Engineer: The target is a YpoC-like domain-containing protein from Bacillales.

Target sequence: MSERHFPLDTVFNQWYSEKDGIAKFFRDRNTQAARAPMKKHIANFFAVLFEINNLQLNNSDEVIEQVDKLKIKPINSKERLSFLIESPTHYHSFIQLSEMFEELEKQYRKLLAIEQNKTRITDQ

Starting nanobody, numbered sequentially: QVQLVESGGGLVQPGRSLRLSCAASGYTFLLLLMAWYRQAPGKQRELVASILLGSSIDYADSVKGRFTISRDNGKNTVYLQMNSLKPEDTAVYYCNVQGSDYWGQGTQVTVSS

Structure prediction before any mutation:
Amino acid sequence: MSERHFPLDTVFNQWYSEKDGIAKFFRDRNTQAARAPMKKHIANFFAVLFEINNLQLNNSDEVIEQVDKLKIKPINSKERLSFLIESPTHYHSFIQLSEMFEELEKQYRKLLAIEQNKTRITDQ
Amino acid sequence: QVQLVESGGGLVQPGRSLRLSCAASGYTFLLLLMAWYRQAPGKQRELVASILLGSSIDYADSVKGRFTISRDNGKNTVYLQMNSLKPEDTAVYYCNVQGSDYWGQGTQVTVSS
Repeated sequence: MSERHFPLDTVFNQWYSEKDGIAKFFRDRNTQAARAPMKKHIANFFAVLFEINNLQLNNSDEVIEQVDKLKIKPINSKERLSFLIESPTHYHSFIQLSEMFEELEKQYRKLLAIEQNKTRITDQ
Repeated sequence: QVQLVESGGGLVQPGRSLRLSCAASGYTFLLLLMAWYRQAPGKQRELVASILLGSSIDYADSVKGRFTISRDNGKNTVYLQMNSLKPEDTAVYYCNVQGSDYWGQGTQVTVSS
């Protein structure tokens, strides 16, 4: 079985290391410069979102339509992600993406703690 | 690990069409944001088109209305339909997961009389 080649922590760390630069593009009203990094991090968010839920993206269905079926996700994820895809250079999209990364990471860390406790119990 | 393989390049006359394909293998989430770049001799590599999922599409100004990017999620494949080709479209065309170091080897497009 191959190891993870795109670990979840890497995606969160890339966002946190790059988000201030993106914020500066918006402060400077250089929304064209924000477009590529916003699209990159929106794609990364989808990837970690589905990975955390143990679902593979099989390329057969619309990804956005599957979001409401996910157990671990930010509130109103389908609407918020739909807006991000349609308007990646809107400042509101940057705010939403920032909040969604924080919300998802918090839920993910909570899930890891629960899974560690289950593993310890079964070793008894 | 990701592998990207471009195909569909060739020598064509001005005004004709070509369709480029990029077959991807690796993690399926990598097809979420795909891009085509091109590099003419002596020039910097430039973005031609990108697609996030199936709907957030961008084109370089020089190709708008002539080129169409699309994807087939079931086959891990991204396409670039190039219509009304001009000599200035002559370049090596590369498929890329945008914002990453995952590049294909490129396919040559030559538009000449």

Analyst: All structures and binding effects here are predictions from computer-modelled interfaces, not measurements.

Engineer: The first round is L33→E in the binder's CDR1, where the leucine rests against target K39 and K40. What happens?

Analyst: It brings a large predicted loss, and the binder cannot be placed reliably on the target. Glutamate might seem a natural partner for lysines, but the leucine probably uses their hydrocarbon stems, which a charged group would cover poorly.

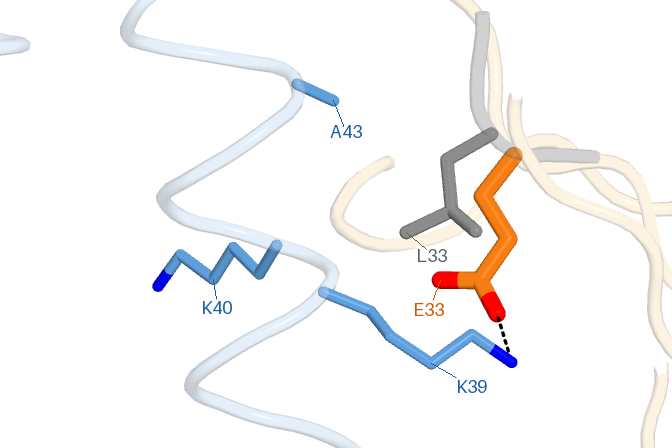
Binder L33→E near target K39, K40 and A43, with the old side chain gray, the new one orange and target residues blue. Here and below, any dashes link polar atoms that lie close in one sampled model; only those that persist from model to model count as bonds in the text.

Engineer: Binder T28, also in CDR1, hydrogen-bonds to the backbone of target L57. How does T28→N compare with the start?

Analyst: The two are about level in silico, so the start remains the current lead. Asparagine keeps the bond, suggesting that either polar side chain can serve. The pose shifts, with binder L31 reaching target L57 and V63 while binder F29 leaves target A47.

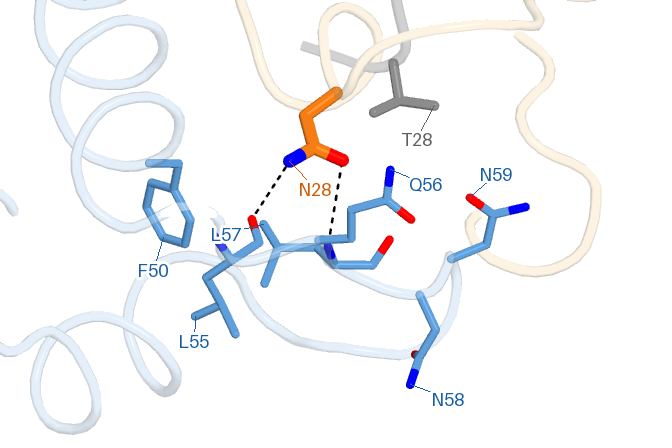
Binder T28→N beside target Q56, L57, N58 and N59.

Engineer: What about L33→I, putting an isomer in place of the leucine that lies against target K39 and K40?

Analyst: It is disfavored by the calculation. Isoleucine keeps target K39 but trades K40 for A43, and binder T28 loses its bond to target L57. Hydrophobicity alone seems insufficient, as branching nearer the backbone may alter the fit.

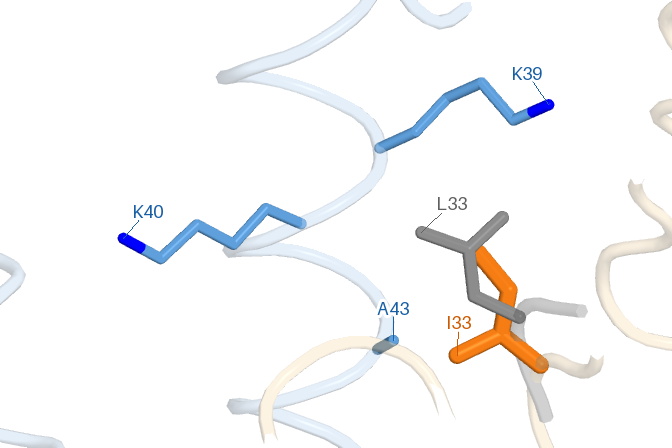
Binder L33→I with target K39, K40 and A43.

Engineer: And L33→K, bringing a positive charge to that same contact with the target's lysines?

Analyst: Predicted binding is much weaker, and no dependable pose emerges. Repulsion could contribute, but since both charges fare badly, the simpler inference is that this spot prefers leucine's nonpolar shape.

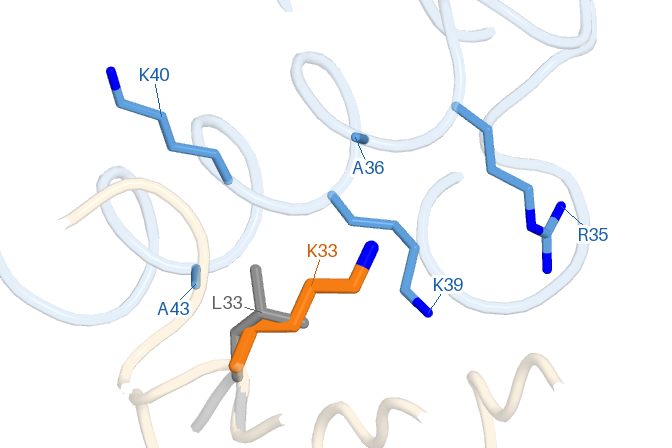
Binder L33→K, overlaid on the earlier design's pose, near target K39, K40 and A43.

Engineer: Binder F29 in CDR1 touches target F6, A47 and L57. What does F29→W do?

Analyst: The prediction hardly moves, and the replacement is not kept. Tryptophan still meets target F6 and A47 but gives up L57, so the larger ring appears to be tolerated without adding anything useful.

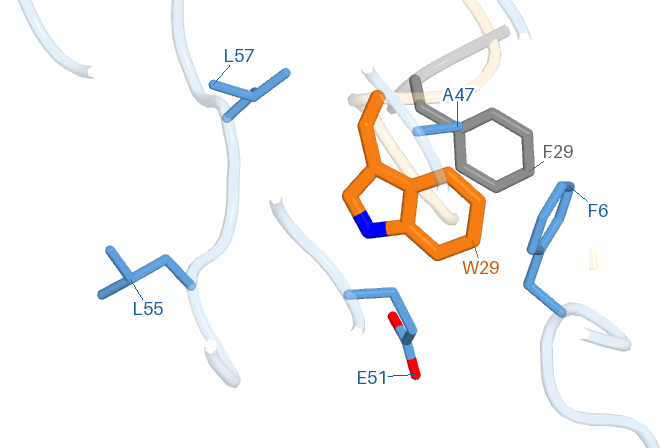
Binder F29→W among target F6, A47 and L57.

Engineer: Next is T28→S/D58→S. Binder T28 bonds to the backbone of target L57, while binder D58 in CDR2 lies against target R35 and forms salt bridges with R35 and K39. How does the pair fare?

Analyst: It underperforms badly in silico, with no trustworthy placement. Serine cannot supply the charge that pairs with those basic residues, which is a plausible cause, although the two replacements are not tested apart.

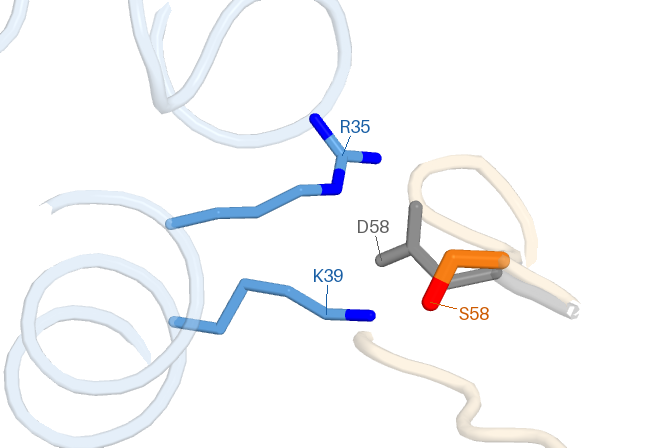
Binder D58→S, overlaid on the earlier design's pose, with target R35 and K39.

Engineer: In CDR3, binder G99 only grazes target K40. What comes of G99→N?

Analyst: A large predicted gain makes this the current lead. Asparagine settles against target K40 and the pose shifts. Binder L30 now meets target L57 and S60, and the binder's framework residue N73 forms a backbone-to-backbone hydrogen bond with S60. Binder T28 loses its bond to target L57, and binder F29 leaves target A47. The benefit may come from both filling space beside the lysine and reseating the binder.

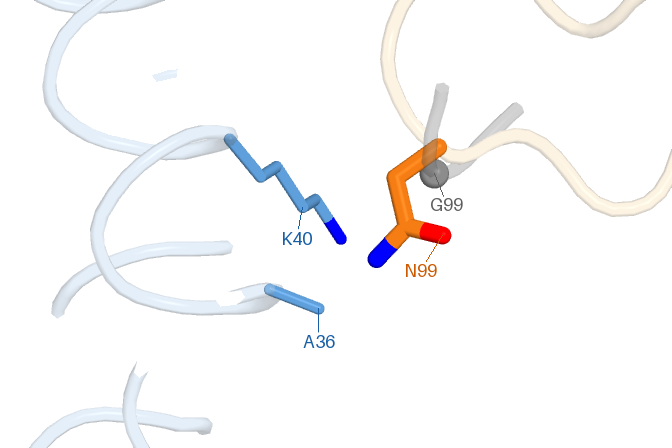
Binder G99→N near target A36 and K40.

Engineer: In that design, binder L30 of CDR1 lies along target loop residues L57, N59 and S60. How about L30→Y?

Analyst: That replacement is predicted to be harmful. Tyrosine keeps target L57 and S60 and adds a hydrogen bond to S60, but binder N73 loses its backbone bonds to that serine, and binder L52 leaves target I85. The bulky ring probably disturbs more than its new bond repays.

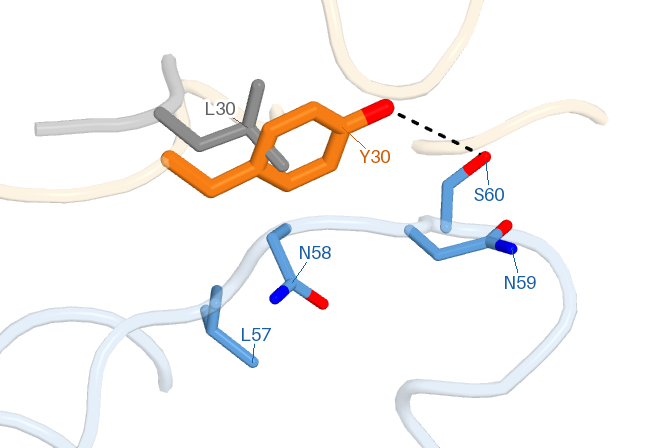
Binder L30→Y beside target L57, N58, N59 and S60.

Engineer: Take L53→V/D58→Q, both in CDR2. The leucine contacts target F46, V63 and I85, and the aspartate pairs with target R35 and K39. What is the result?

Analyst: The calculation strongly disfavors it and finds no convincing pose. Valine has less reach into the hydrophobic patch, and glutamine lacks the charge for salt bridges. Either or both could be responsible.

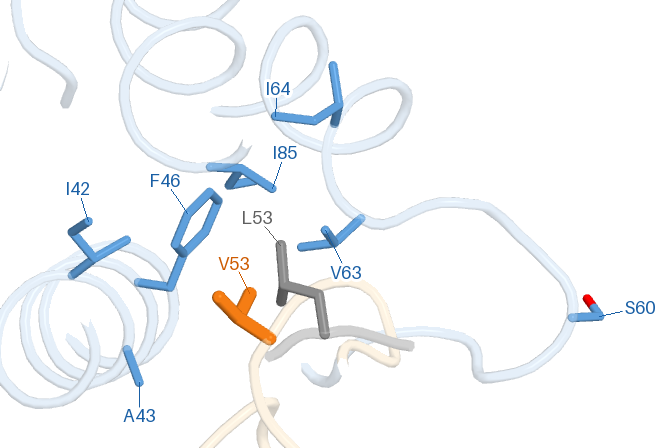
Binder L53→V with target F46, V63 and I85.

Engineer: What about L52→V alone? That CDR2 leucine sits against target K39, I42, A43 and I85.

Analyst: The predicted loss is large, and the binder has no well-defined position. Because this is a single replacement, it points directly to binder position 52. Valine is probably too short, or branches too early, to fit this helical surface.

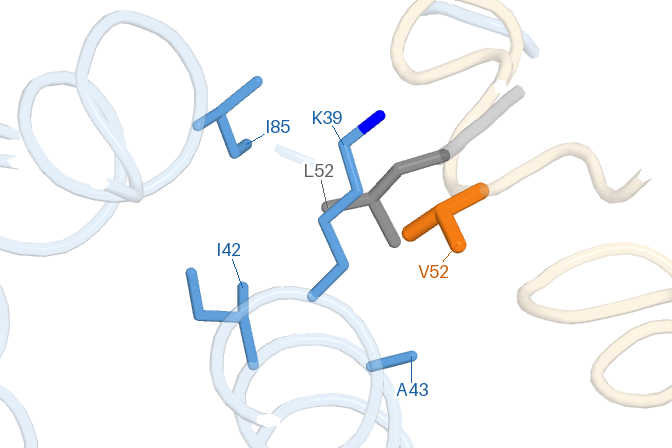
Binder L52→V among target K39, I42, A43 and I85.

Engineer: Now T28→G/F29→Y. In the current lead, binder T28 just brushes target Q56, and binder F29 has no consistent partner. How does it compare?

Analyst: It outperforms the current lead in silico and takes its place, so both replacements join G99→N. Glycine still only skims target Q56, while tyrosine rests against target F6. That aromatic contact may help, as may glycine's backbone freedom, but the credit cannot be divided.

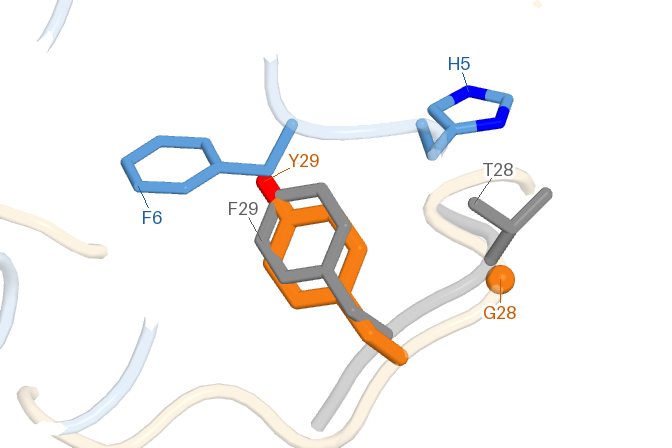
Binder T28→G/F29→Y near target H5 and F6.

Engineer: Then comes Y27→H/L53→V. Binder Y27 in CDR1 makes no lasting contact, and binder L53 still meets target F46, V63 and I85. What happens?

Analyst: Predicted binding is far weaker. Histidine finds no stable partner, and valine retains only target I85. Binder L32, R71 and N73 also lose contact with target L57, S60 and N59, respectively. Poorer filling of the hydrophobic patch would fit both rounds containing L53→V, though neither isolates it.

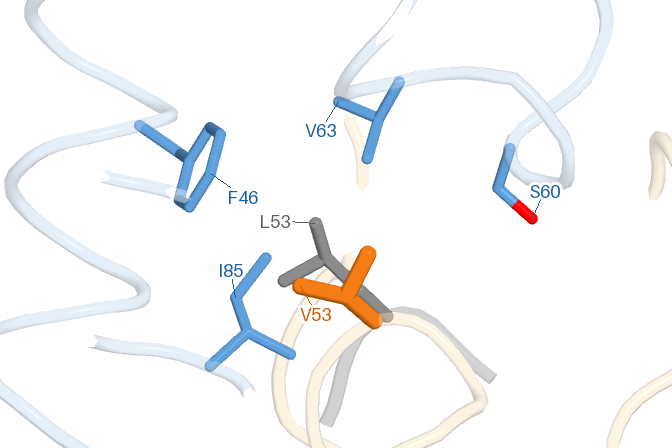
Binder L53→V beside target F46, S60, V63 and I85.

Engineer: Suppose that leucine, facing target F46, V63 and I85, changes by itself through L53→Q?

Analyst: The variant underperforms in silico. Glutamine keeps target I85 and hydrogen-bonds to the backbone of target S60, but lets go of F46 and V63. Nearby contacts rearrange, with binder L30 trading target N59 for F46 and binder L32 trading target L57 for A43. A polar bond seems a poor substitute for leucine's coverage of this patch.

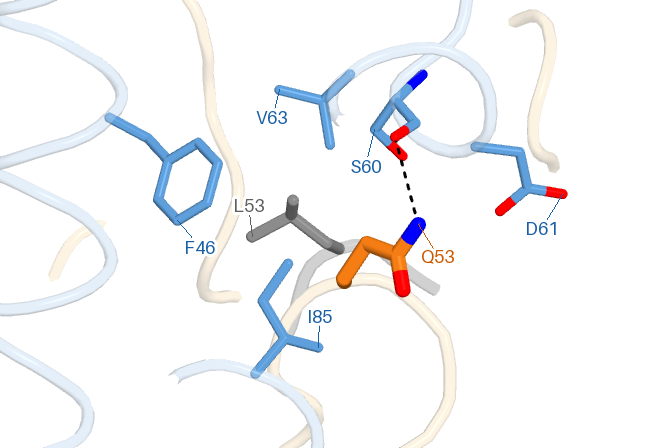
Binder L53→Q with target F46, S60, V63 and I85.

Engineer: How does Y27→H/N99→Q fare? The tyrosine has no regular partner, and the asparagine leans on target K40.

Analyst: It is predicted to be very harmful. Neither new residue holds a contact, and binder N73 leaves target N59. The longer amide may fit poorly beside target K40. However, both rounds containing Y27→H show large predicted losses, so the histidine cannot be assumed harmless.

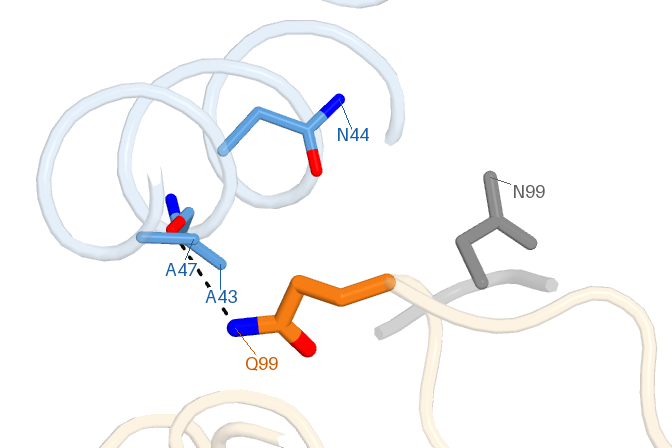
Binder N99→Q, with the old binder overlaid on the new pose, near target A43, N44 and A47.

Engineer: And N99→T alone, at that same contact with target K40?

Analyst: It is predicted to be harmless but no advance, so asparagine stays. Threonine maintains the contact with target K40, although binder N73 loses a hydrogen bond to target D61. A compact side chain touching the lysine may matter more than the amide itself.

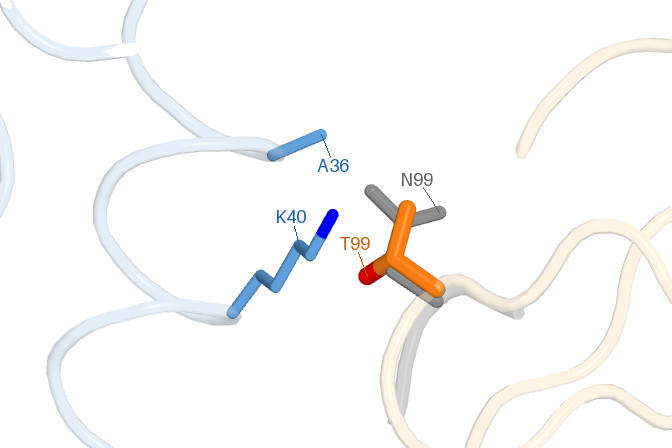
Binder N99→T near target A36 and K40.

Engineer: Consider Y27→R/S56→K. Binder Y27 lacks a persistent contact, while binder S56 in CDR2 touches target I85 and hydrogen-bonds to its backbone. What is predicted?

Analyst: The pair is heavily disfavored by the calculation. Lysine still touches target I85 and gains a salt bridge with target E86, but the backbone bond is gone, and arginine only grazes target R4 and H5. The pose shifts, bringing binder Y29 and L32 onto target A47 while binder L30 loses target L57, N59 and S60. Losing that loop may outweigh the salt bridge, and either replacement could drive the shift.

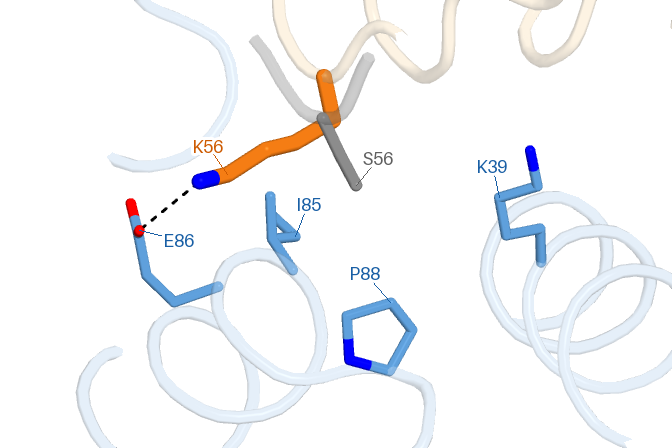
Binder S56→K among target K39, I85, E86 and P88.

Engineer: What of Y27→A/L52→I? The tyrosine again has no fixed partner, and the leucine covers target K39, I42 and A43.

Analyst: This gives a large predicted loss. Alanine makes no lasting contact, and isoleucine holds only target K39. Binder L32 gains target A43, but binder N73 loses its hydrogen bonds to target S60 and D61. As with L52→V, branching near the backbone may spoil the fit, though removing the tyrosine could also matter.

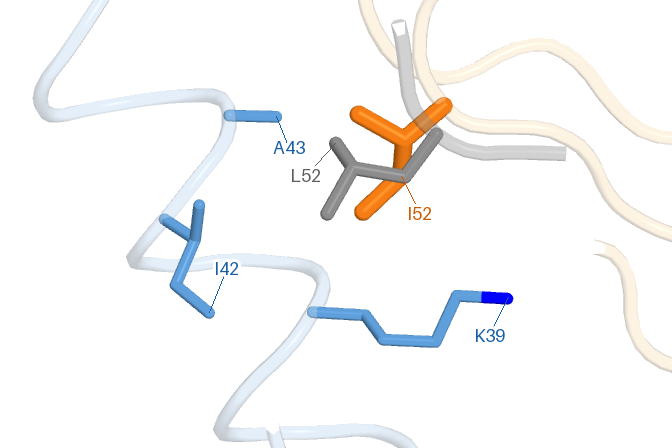
Binder L52→I with target K39, I42 and A43.

Engineer: How about L30→V/N99→S? The leucine spans target L57, N58, N59 and S60, and the asparagine meets target K40.

Analyst: Predicted binding is weaker than for the current lead. Serine still reaches target K40, and valine keeps the loop contacts except N59. Binder N73 also moves its packing from target N59 to D61. Thinner coverage of the loop is a possible cause, but these modest changes do not show which replacement is responsible.

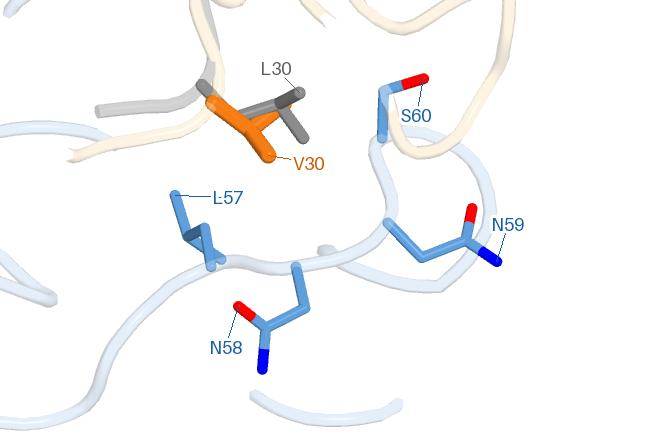
Binder L30→V beside target L57, N58, N59 and S60.

Engineer: Which design comes out best overall?

Analyst: The one carrying T28→G/F29→Y/G99→N. It far outperforms the start in silico, and its interface is modelled with confidence.

Final sequence: QVQLVESGGGLVQPGRSLRLSCAASGYGYLLLLMAWYRQAPGKQRELVASILLGSSIDYADSVKGRFTISRDNGKNTVYLQMNSLKPEDTAVYYCNVQNSDYWGQGTQVTVSS

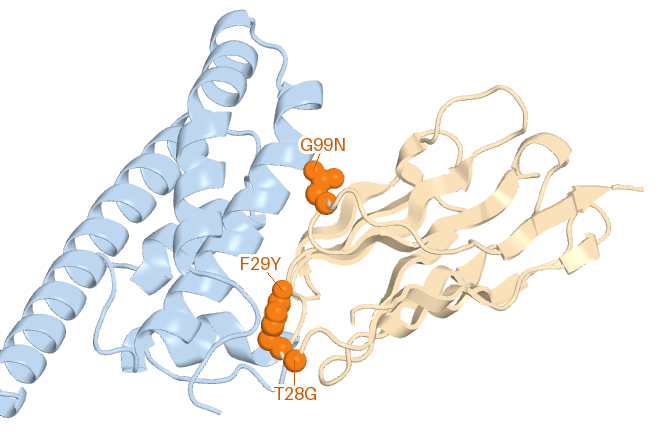
The whole final complex, with the target pale blue, the binder pale orange and the side chains that differ from the start as orange spheres.

Engineer: So what does this target want from a binder?

Analyst: The predictions favor a hydrophobic center built from leucines. Binder L33 covers target K39 and K40, binder L52 fits against target K39, I42 and A43, and binder L53 fills the patch of target F46, V63 and I85. Binder L32 adds contact with target F46 and L57, while binder L30 follows the target loop from L57 to S60.

Around that center, the favored design has an acidic residue at binder position 58 facing target R35 and K39, and small hydrogen-bonding residues, binder S50 and S56, facing target K39 and the I85 backbone. A compact polar residue at binder position 99, asparagine or threonine, suits target K40. Binder Y29 offers an aromatic ring to target F6, and the binder's framework joins in, with R71 against target S60 and N73 bonding to target S60 and D61.

The predictions argue against either charge or isoleucine at binder position 33, valine at 52, glutamine at 53 and tyrosine at 30. Paired replacements also suggest caution about shortening binder L53, neutralizing D58, or changing S56 or Y27. A new hydrogen bond or salt bridge is not expected to help if it displaces the packing around it.